Designing an antibody against Drosophila ubiquitin-like protein 5

How does an antibody grip a surface where aromatic rings, oily side chains and charges of both signs lie close together? Rings and aliphatic groups need a snug cover, while polar groups need new partners for any water they give up. A site made mostly of loops on ubiquitin-like protein 5, from Drosophila melanogaster, poses this problem for an antibody Fv. Every structure and outcome here is computed, and none has been measured in an experiment.

Target sequence: MIEITCNDRLGKKVRVKCNPDDTIGDLKKLIAAQTGTKHEKIVLKKWYTIFKDPIRLSDYEIHDGMNLELYYQ

Starting antibody: VH: QVQLQESGPGLVKPSQTLSLTCSFSGFSRPISKVGVGWIRQPSGKGLEWLAHIEPIDEKYYNPSLKSRLTISKDTSKNQVSLKITSVTAADTAVYFCARLIIARNVFASWGQGTLVTVSS VL: DIQMTQSTSSLSASVGDRVTITCRASQSVSEGLNWYQQKPGKAVKLLIYWASNLQSGVPSRFSGSGSGTDYTLTISSLQQEDFATYFCQQSGEIPLTFGQGTKLEIK

Here is the predicted structure of the unmutated complex.
């Protein structure tokens, strides 16, 4: 179990507990459930990197306590 | 732990295509799930990022060289390759491959480098 | 493109000295700034990532600081094995770019 913090452009923080074996798509669904948004509208970024839905958090080496940038499109 | 090894031709003639291969060993994850980049260093000069490839075959190229560069993976051989077309003397350098930690955008493990000389 | 400038190309110091190496970006890199060590005949080594985070296995005498456009690498007490060339690198945008390097030489 790891906890990821997702920061939106308005300064709101969404903290999500998830598995390292979850995909980015799975993480977006957890965020959507917490925020009442649609997972298809969620984009997760870090600088120039846009995280892709089929890739596992562990494959990106995303660790416990990491901050990601959260966008809605 | 993770071992990267560059392999290249050593000597290439101008106008030819330079082909480089990066081989991995000691890595517990398949290369299809690893970020790999290429960086070069001309003699006595600084480091220049060339390209990197991420999982799901996402590719990034240095815009100044983009039309001449091709990066690809061969998952069956656990290798990443870089091709540079139409080489000139300006392409003479030591070429490094390195593991990119994608979530951090940093090159954590580097190979020893391979010298490529473009001779007229 | 973000240009990275290391204004000092060569620096002489003695074992035990405190050494500071600077790096300036042409625009803000939002702390996406890394430091590397290069020695002849050895693989390049990551020291610091995201301006101030010490890479695993790197001695605690190395530290990084800075924000925006101005960043520094500090070696608090120089050791014999620290004589090398040091590069900064920004990871905030493509193309990824490196400073020209600062060669640290024995006095």
């Amino acid at each position: 179990m790891i906890e990821i913090t997702c920061n939106d452009r308005l300064g709101k923080k969404v903290r999500v507990k998830c598995n390292p074996d979850d995909t980015i798509g799975d993480l977006k669904k957890l965020i959507a459930a917490q925020t009442g948004t649609k997972h298809e509208k969620i984009v997760l970024k870090k600088w120039y990197t846009i995280f892709k839905d089929p890739i596992r958090l562990s494959d990106y080496e995303i660790h416990d306590g990491m901050n990601l940038e959260l966008y809605y499109q | 732990q993770v071992q990267l090894q560059e392999s290249g031709p050593g000597l290439v003639k101008p106008s030819q295509t330079l082909s480089l291969t990066c081989s991995f060993s000691g890595f517990s994850r398949p290369i299809s799930k690893v970020g790999v980049g290429w960086i070069r260093q001309p003699s006595g000069k600084g480091l220049e990022w060339l390209a990197h490839i991420e999982p799901i075959d996402e590719k990034y190229y240095n815009p100044s060289l983009k039309s001449r560069l091709t990066i690809s993976k061969d998952t069956s051989k656990n290798q990443v390759s870089l091709k540079i077309t139409s080489v000139t003397a300006a392409d003479t350098a030591v070429y490094f491959c390195a593991r990119l930690i994608i979530a951090r955008n940093v090159f954590a493990s580097w190979g020893q480098g391979t010298l490529v000389t473009v001779s007229s | 493109d973000i240009q990275m400038t290391q204004s000092t190309s060569s620096l002489s110091a003695s074992v035990g000295d405190r050494v500071t190496i600077t790096c300036r970006a042409s625009q803000s890199v939002s702390e996406g700034l890394n430091w590397y060590q290069q020695k002849p005949g050895k693989a390049v080594k990551l020291l610091i990532y995201w301006a101030s985070n010490l890479q695993s296995g790197v001695p605690s005498r190395f530290s990084g600081s800075g924000s925006g456009t101005d960043y520094t690498l500090t070696i608090s007490s120089l050791q014999q094995e620290d004589f090398a060339t040091y590069f900064c690198q920004q990871s905030g945008e493509i193309p990824l770019t490196f400073g020209q390097g600062t060669k640290l030489e024995i006095k």

Antibody residues are marked heavy or light and numbered sequentially along each chain. In the starting model, both chains surround target Y48, and light W50 lies against target K46, W47 and M66. The heavy chain covers the stretch from target D59 to I62, forming salt bridges with its acidic residues. Each design is made from the best design so far and compared with it.

Heavy K33, in CDR-H1, forms a salt bridge with target D59 but also sits near the positive charge of target R56. What happens when heavy K33E reverses its charge?

Prediction: The substitution is expected to hurt binding and is dropped. The glutamate pairs with target R56, but now brings a negative charge close to target D59. Of these neighbours, the aspartate seems to be the more valuable partner.

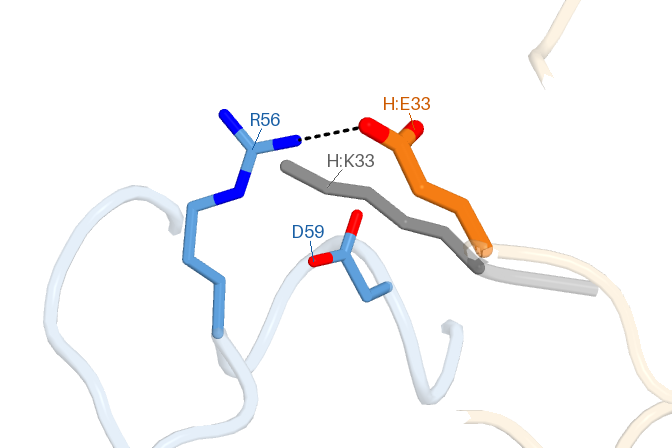
Heavy K33E beside target R56 and D59, with the old side chain in gray, the new one in orange and target residues in blue. Each close-up shows one of several predicted models, with close polar atoms joined by dashes; a bond that most other predictions lack is treated as absent in the text.

Heavy E58, in CDR-H2, only grazes target K52. How does the shorter, uncharged side chain of heavy E58S fare?

Prediction: Modelled affinity stays about the same, so the starting design stands. The serine forms a hydrogen bond with target K52, and heavy E54 gains a salt bridge to that lysine. These contacts may simply make up for the charge removed.

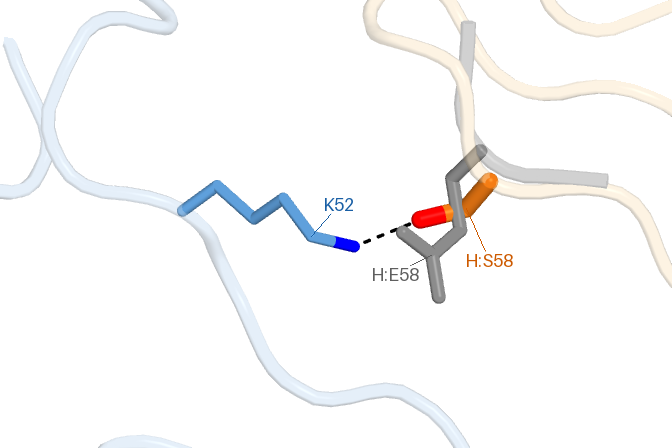
Heavy E58S beside target K52.

Heavy A103, in CDR-H3, rests against target I62 and M66 and shares a backbone hydrogen bond with target Y60. What follows from combining heavy A103Q with heavy K33G, which removes the lysine paired with target D59?

Prediction: The pair is predicted to impair binding, and neither substitution is kept. The modelled pose is too uncertain for contacts to be read. Losing the salt bridge or crowding a hydrophobic patch with glutamine could each be responsible.

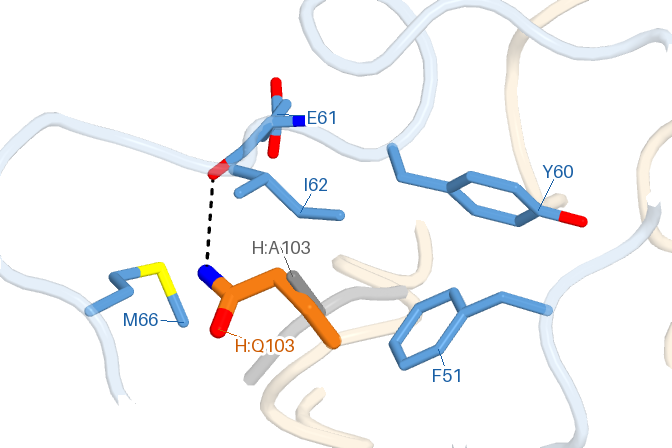
Heavy A103Q among target F51, Y60, E61, I62 and M66.

Light G32, in CDR-L1, makes marginal contact with target W47. What does an aromatic ring do here, in light G32F?

Prediction: Predicted affinity falls sharply, and the glycine stays. The antibody cannot be placed reliably on the target, so contacts offer no explanation. There may be no room for a ring, or the loop may need a backbone shape that glycine adopts easily.

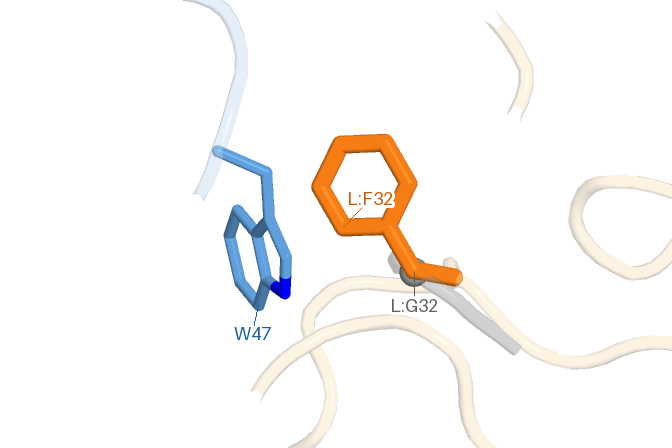
Light G32F beside target W47.

Light W50 in CDR-L2 covers target K46, W47 and M66, light L96 in CDR-L3 meets target Y48, and heavy L100 in CDR-H3 has no lasting target contact. What comes of light W50M, light L96I and heavy L100Y, together with heavy K33E beside target D59?

Prediction: The combination is predicted to destabilize the complex and is set aside. No dependable pose emerges. Heavy K33E is unfavorable alone, and giving up tryptophan's broad face may add a cost, but the individual effects cannot be separated.

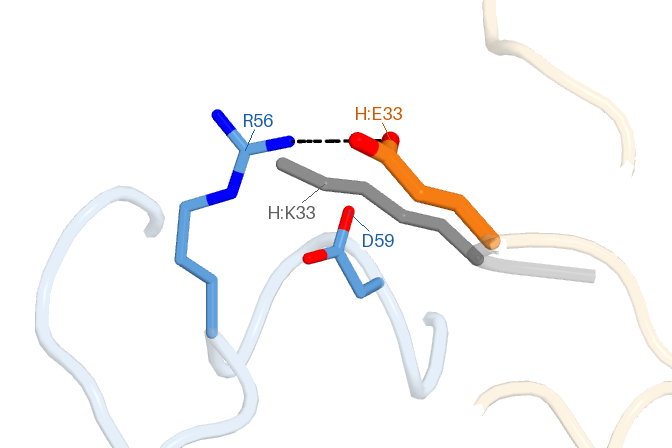
Heavy K33E with target R56 and D59.

Heavy N105, in CDR-H3, lies against target Y48 and forms hydrogen bonds with it and with target T49. How does the interface respond to heavy N105H?

Prediction: Predicted affinity rises greatly, and this becomes the best design so far. Histidine keeps the hydrogen bond to target T49, exchanges the one to Y48 for one to the backbone of target K46, and nestles against target K46, W47 and Y48. Its flat, polar ring probably suits this loop because it can cover surface while still satisfying hydrogen bonds.

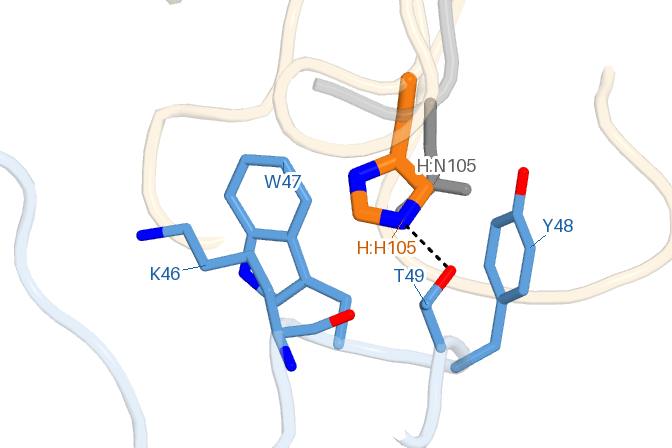
Heavy N105H with target K46, W47, Y48 and T49.

Light S30, in CDR-L1, just brushes target W47. Does adding a negative charge through light S30D make a difference?

Prediction: Little change in binding is expected, and the serine is retained. Aspartate makes the same glancing contact, which suggests that its charge finds no useful partner.

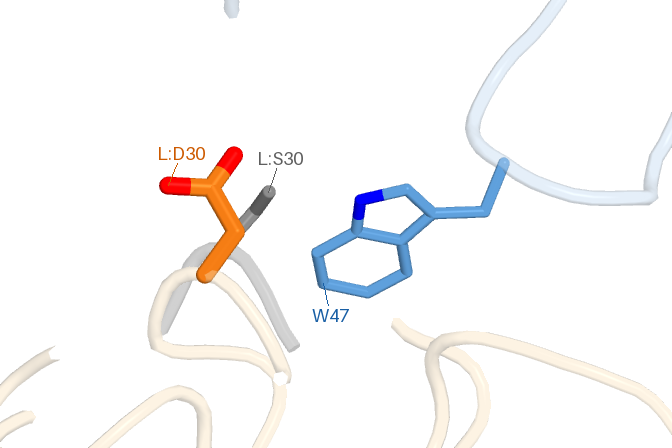
Light S30D beside target W47.

Heavy P55, in CDR-H2, sits against target I55. What does the longer, more flexible side chain of heavy P55L do?

Prediction: The predicted effect is neutral, and this design is not adopted. Leucine reaches target D59 and Y60 as well as I55, but among other shifts, heavy R29 in CDR-H1 loses a salt bridge to target D59. The gains and losses may cancel.

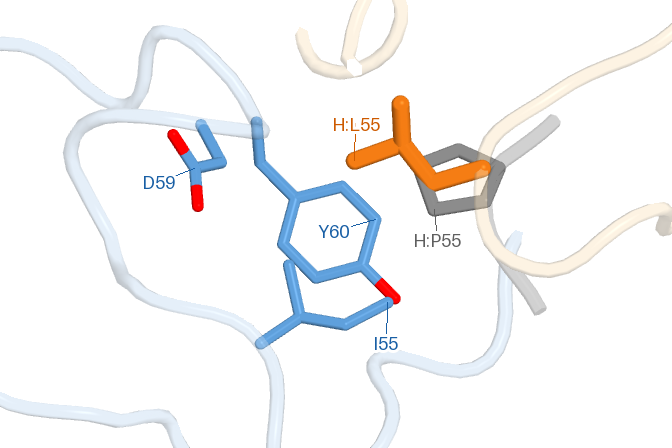
Heavy P55L with target I55, D59 and Y60.

In CDR-L3, light S91 contacts target W47 and light I94 contacts target Y48. How do light S91V and light I94L perform together?

Prediction: Computed binding is essentially unchanged, so the pair is left out. Each new side chain meets the same ring as its predecessor, while heavy-chain contacts shift around target D59. The rings appear to tolerate these modest changes of shape.

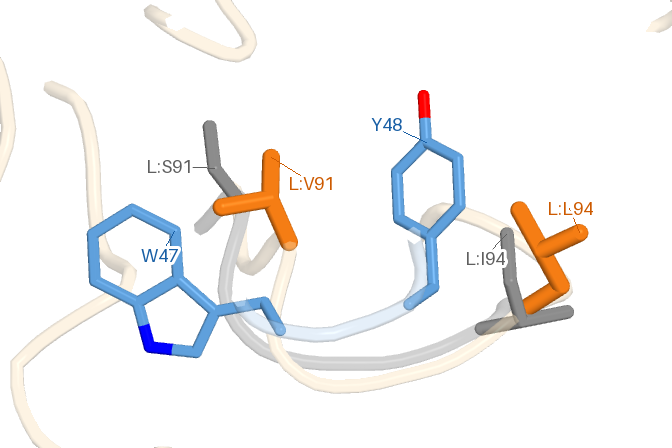
Light S91V and light I94L with target W47 and Y48.

What about light S91V alone, replacing the small polar side chain next to target W47 with a branched, nonpolar one?

Prediction: It is expected neither to help nor to hurt, and it is not carried forward. Valine still meets target W47, and the backbone of light S30 gains a hydrogen bond to that residue. Heavy-chain contacts with target K52, I55 and D59 are lost, perhaps offsetting any benefit.

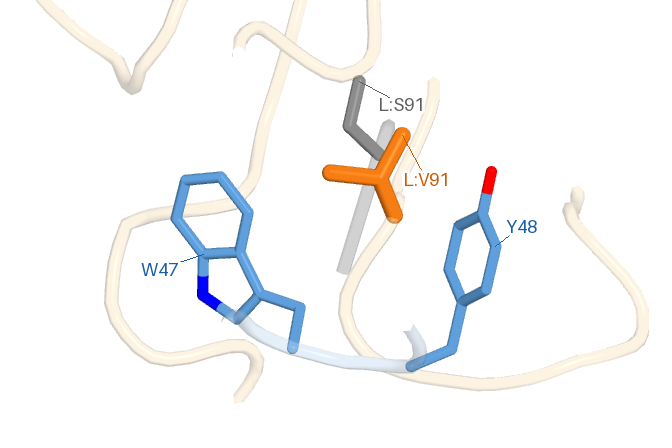
Light S91V with target W47 and Y48.

Light N53, in CDR-L2, has no consistent contact with the target, while heavy P55 touches target I55. What happens when light N53R accompanies heavy P55L?

Prediction: The pair is predicted to improve binding, and both join heavy N105H in the best design so far. Leucine again spans target I55, D59 and Y60. The arginine only skims target H63, but light W50 now settles against that histidine, while light S91 loosens from target W47. Since heavy P55L alone makes no clear difference, the arginine probably contributes, either by itself or in concert with the leucine.

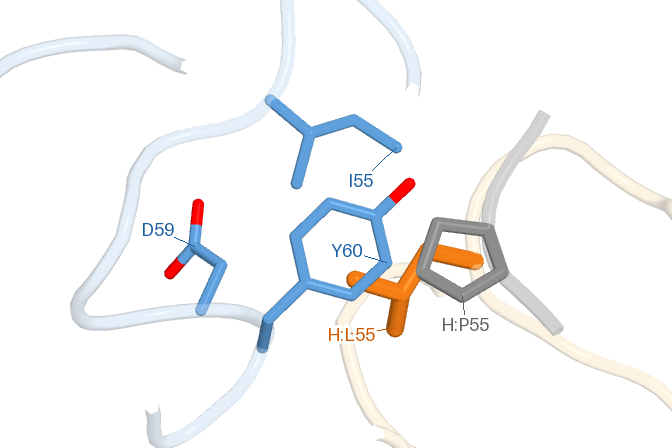
Heavy P55L with target I55, D59 and Y60.

Heavy E54 in CDR-H2 grazes target Y48 and T49, light E31 in CDR-L1 grazes target W47, and light I94 rests against target Y48. Heavy A108 in CDR-H3 makes no persistent contact. What is the joint effect of heavy E54D, heavy A108P, light E31N and light I94L?

Prediction: Predicted affinity holds about level, and none is kept. The shorter aspartate falls out of contact, the proline gains no partner, and the light-chain replacements touch what their predecessors did. Heavy R104 gains a hydrogen bond to the backbone of target E61, possibly balanced by lost heavy-chain contacts with target Y48 and I55.

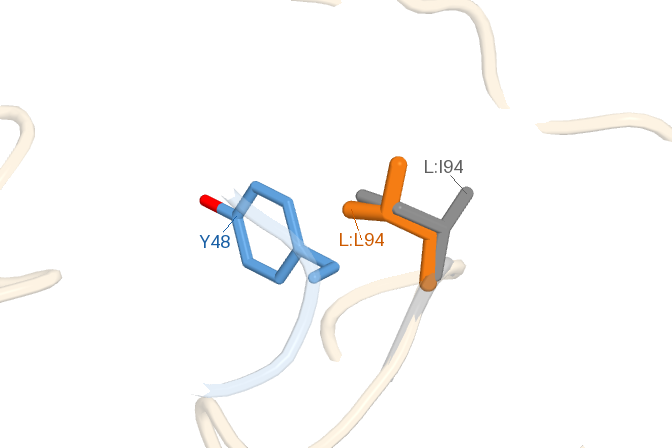
Light I94L beside target Y48.

Heavy I56, in CDR-H2, lies across target K52 and I55. Does moving its branch point, through heavy I56L, matter?

Prediction: The modelled complex is about as stable as before, and isoleucine stays. Leucine covers the same residues, so either aliphatic shape seems adequate.

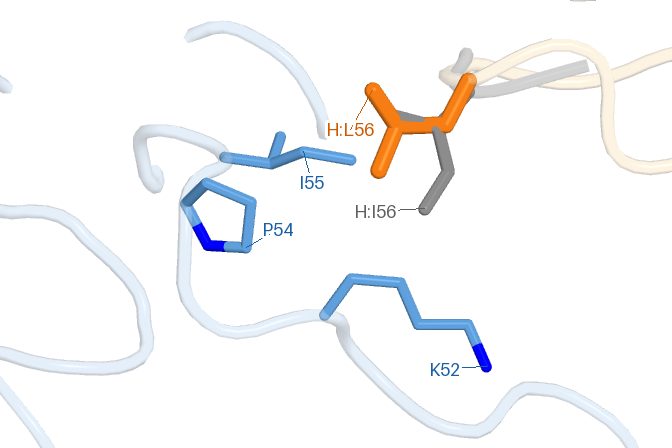
Heavy I56L with target K52, P54 and I55.

Light S30 sits at the fringe of target W47, and light I94 lies against target Y48. What results from pairing light S30D with light I94L?

Prediction: No clear change in binding is predicted, and the pair is passed over. Aspartate now forms a hydrogen bond with target W47 but approaches the negative charge of target E69. That repulsion, along with lost packing elsewhere, may cancel the new bond.

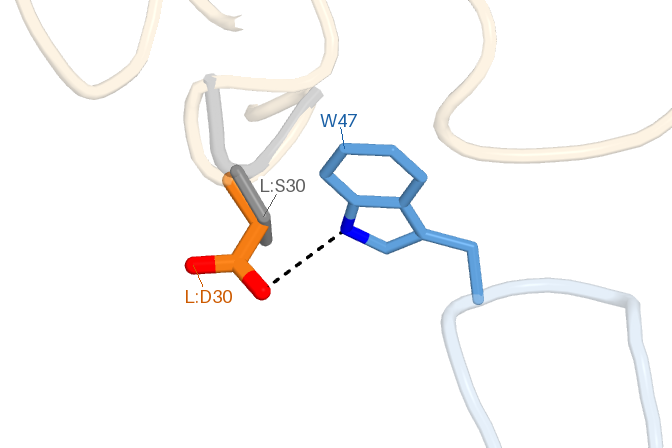
Light S30D with target W47.

Light E31 makes faint contact with target W47, light S91 with target W47 and Y48, and light E93 in CDR-L3 with target Y48, which light I94 touches more fully. How do light E31D, S91V, E93Q and I94L fare as a group?

Prediction: The predicted effect is positive, and all four are kept. Valine restores close contact with target W47 and leucine stays against target Y48, while aspartate remains peripheral and glutamine has no stable partner. Firmer packing on the tryptophan is a plausible reason. However, light S91V and I94L are neutral in an earlier background, and the changes to the acidic residues may also matter, so no single substitution earns the credit.

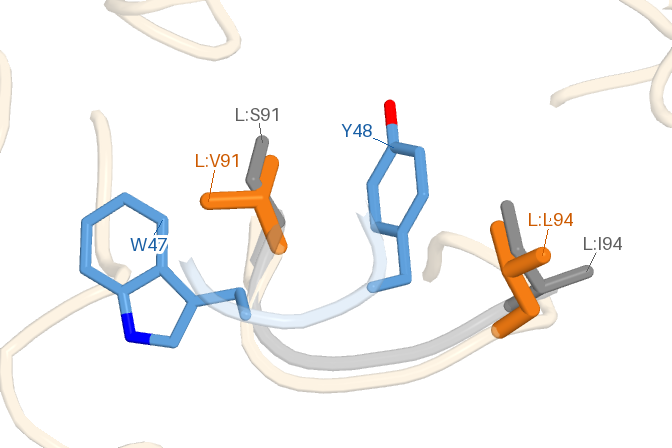
Light S91V and light I94L with target W47 and Y48.

This design is the best overall, with a confidently modelled interface and predicted binding far better than at the start. It carries heavy P55L and N105H, with light E31D, N53R, S91V, E93Q and I94L.

Final antibody: VH: QVQLQESGPGLVKPSQTLSLTCSFSGFSRPISKVGVGWIRQPSGKGLEWLAHIELIDEKYYNPSLKSRLTISKDTSKNQVSLKITSVTAADTAVYFCARLIIARHVFASWGQGTLVTVSS VL: DIQMTQSTSSLSASVGDRVTITCRASQSVSDGLNWYQQKPGKAVKLLIYWASRLQSGVPSRFSGSGSGTDYTLTISSLQQEDFATYFCQQVGQLPLTFGQGTKLEIK

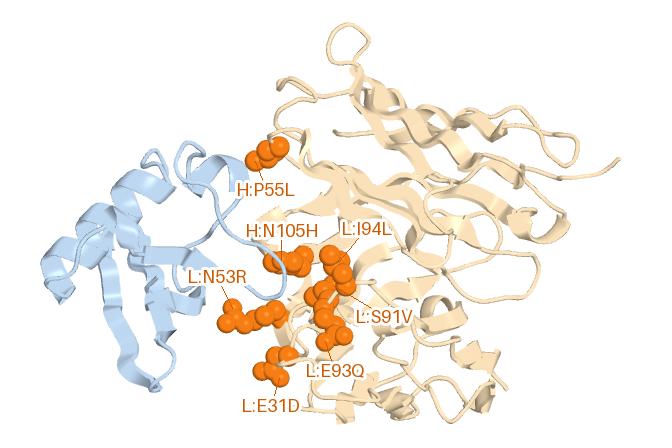
The final complex, with the target in pale blue, the antibody in pale orange and side chains that differ from the start as orange spheres.

What, then, does this target want? The predictions most clearly favor histidine at heavy 105, a ring that both covers and hydrogen-bonds to the target loop from K46 to T49. Around it, the favored design meets target W47 with light W50 and V91, and target Y48 with aromatic heavy H52 and Y60 and aliphatic light L94 and L96.

Across the rest of the site, the predictions favor positive side chains at heavy 29, 33 and 99, facing target D59 and E61. Small heavy A103 fits among target F51, Y60, I62 and M66, while aliphatic residues at heavy 55, 56, 101 and 102 cover the neighbouring surface. Arginine at light 53 is favored in company with leucine at heavy 55.

The predictions argue against a negative charge at heavy 33 and a bulky ring at light 32. With less certainty, since these changes come only in groups, they also discourage enlarging heavy A103 or replacing light W50. A new contact often leaves predicted binding unchanged, so each is best weighed against what the rest of the interface gives up.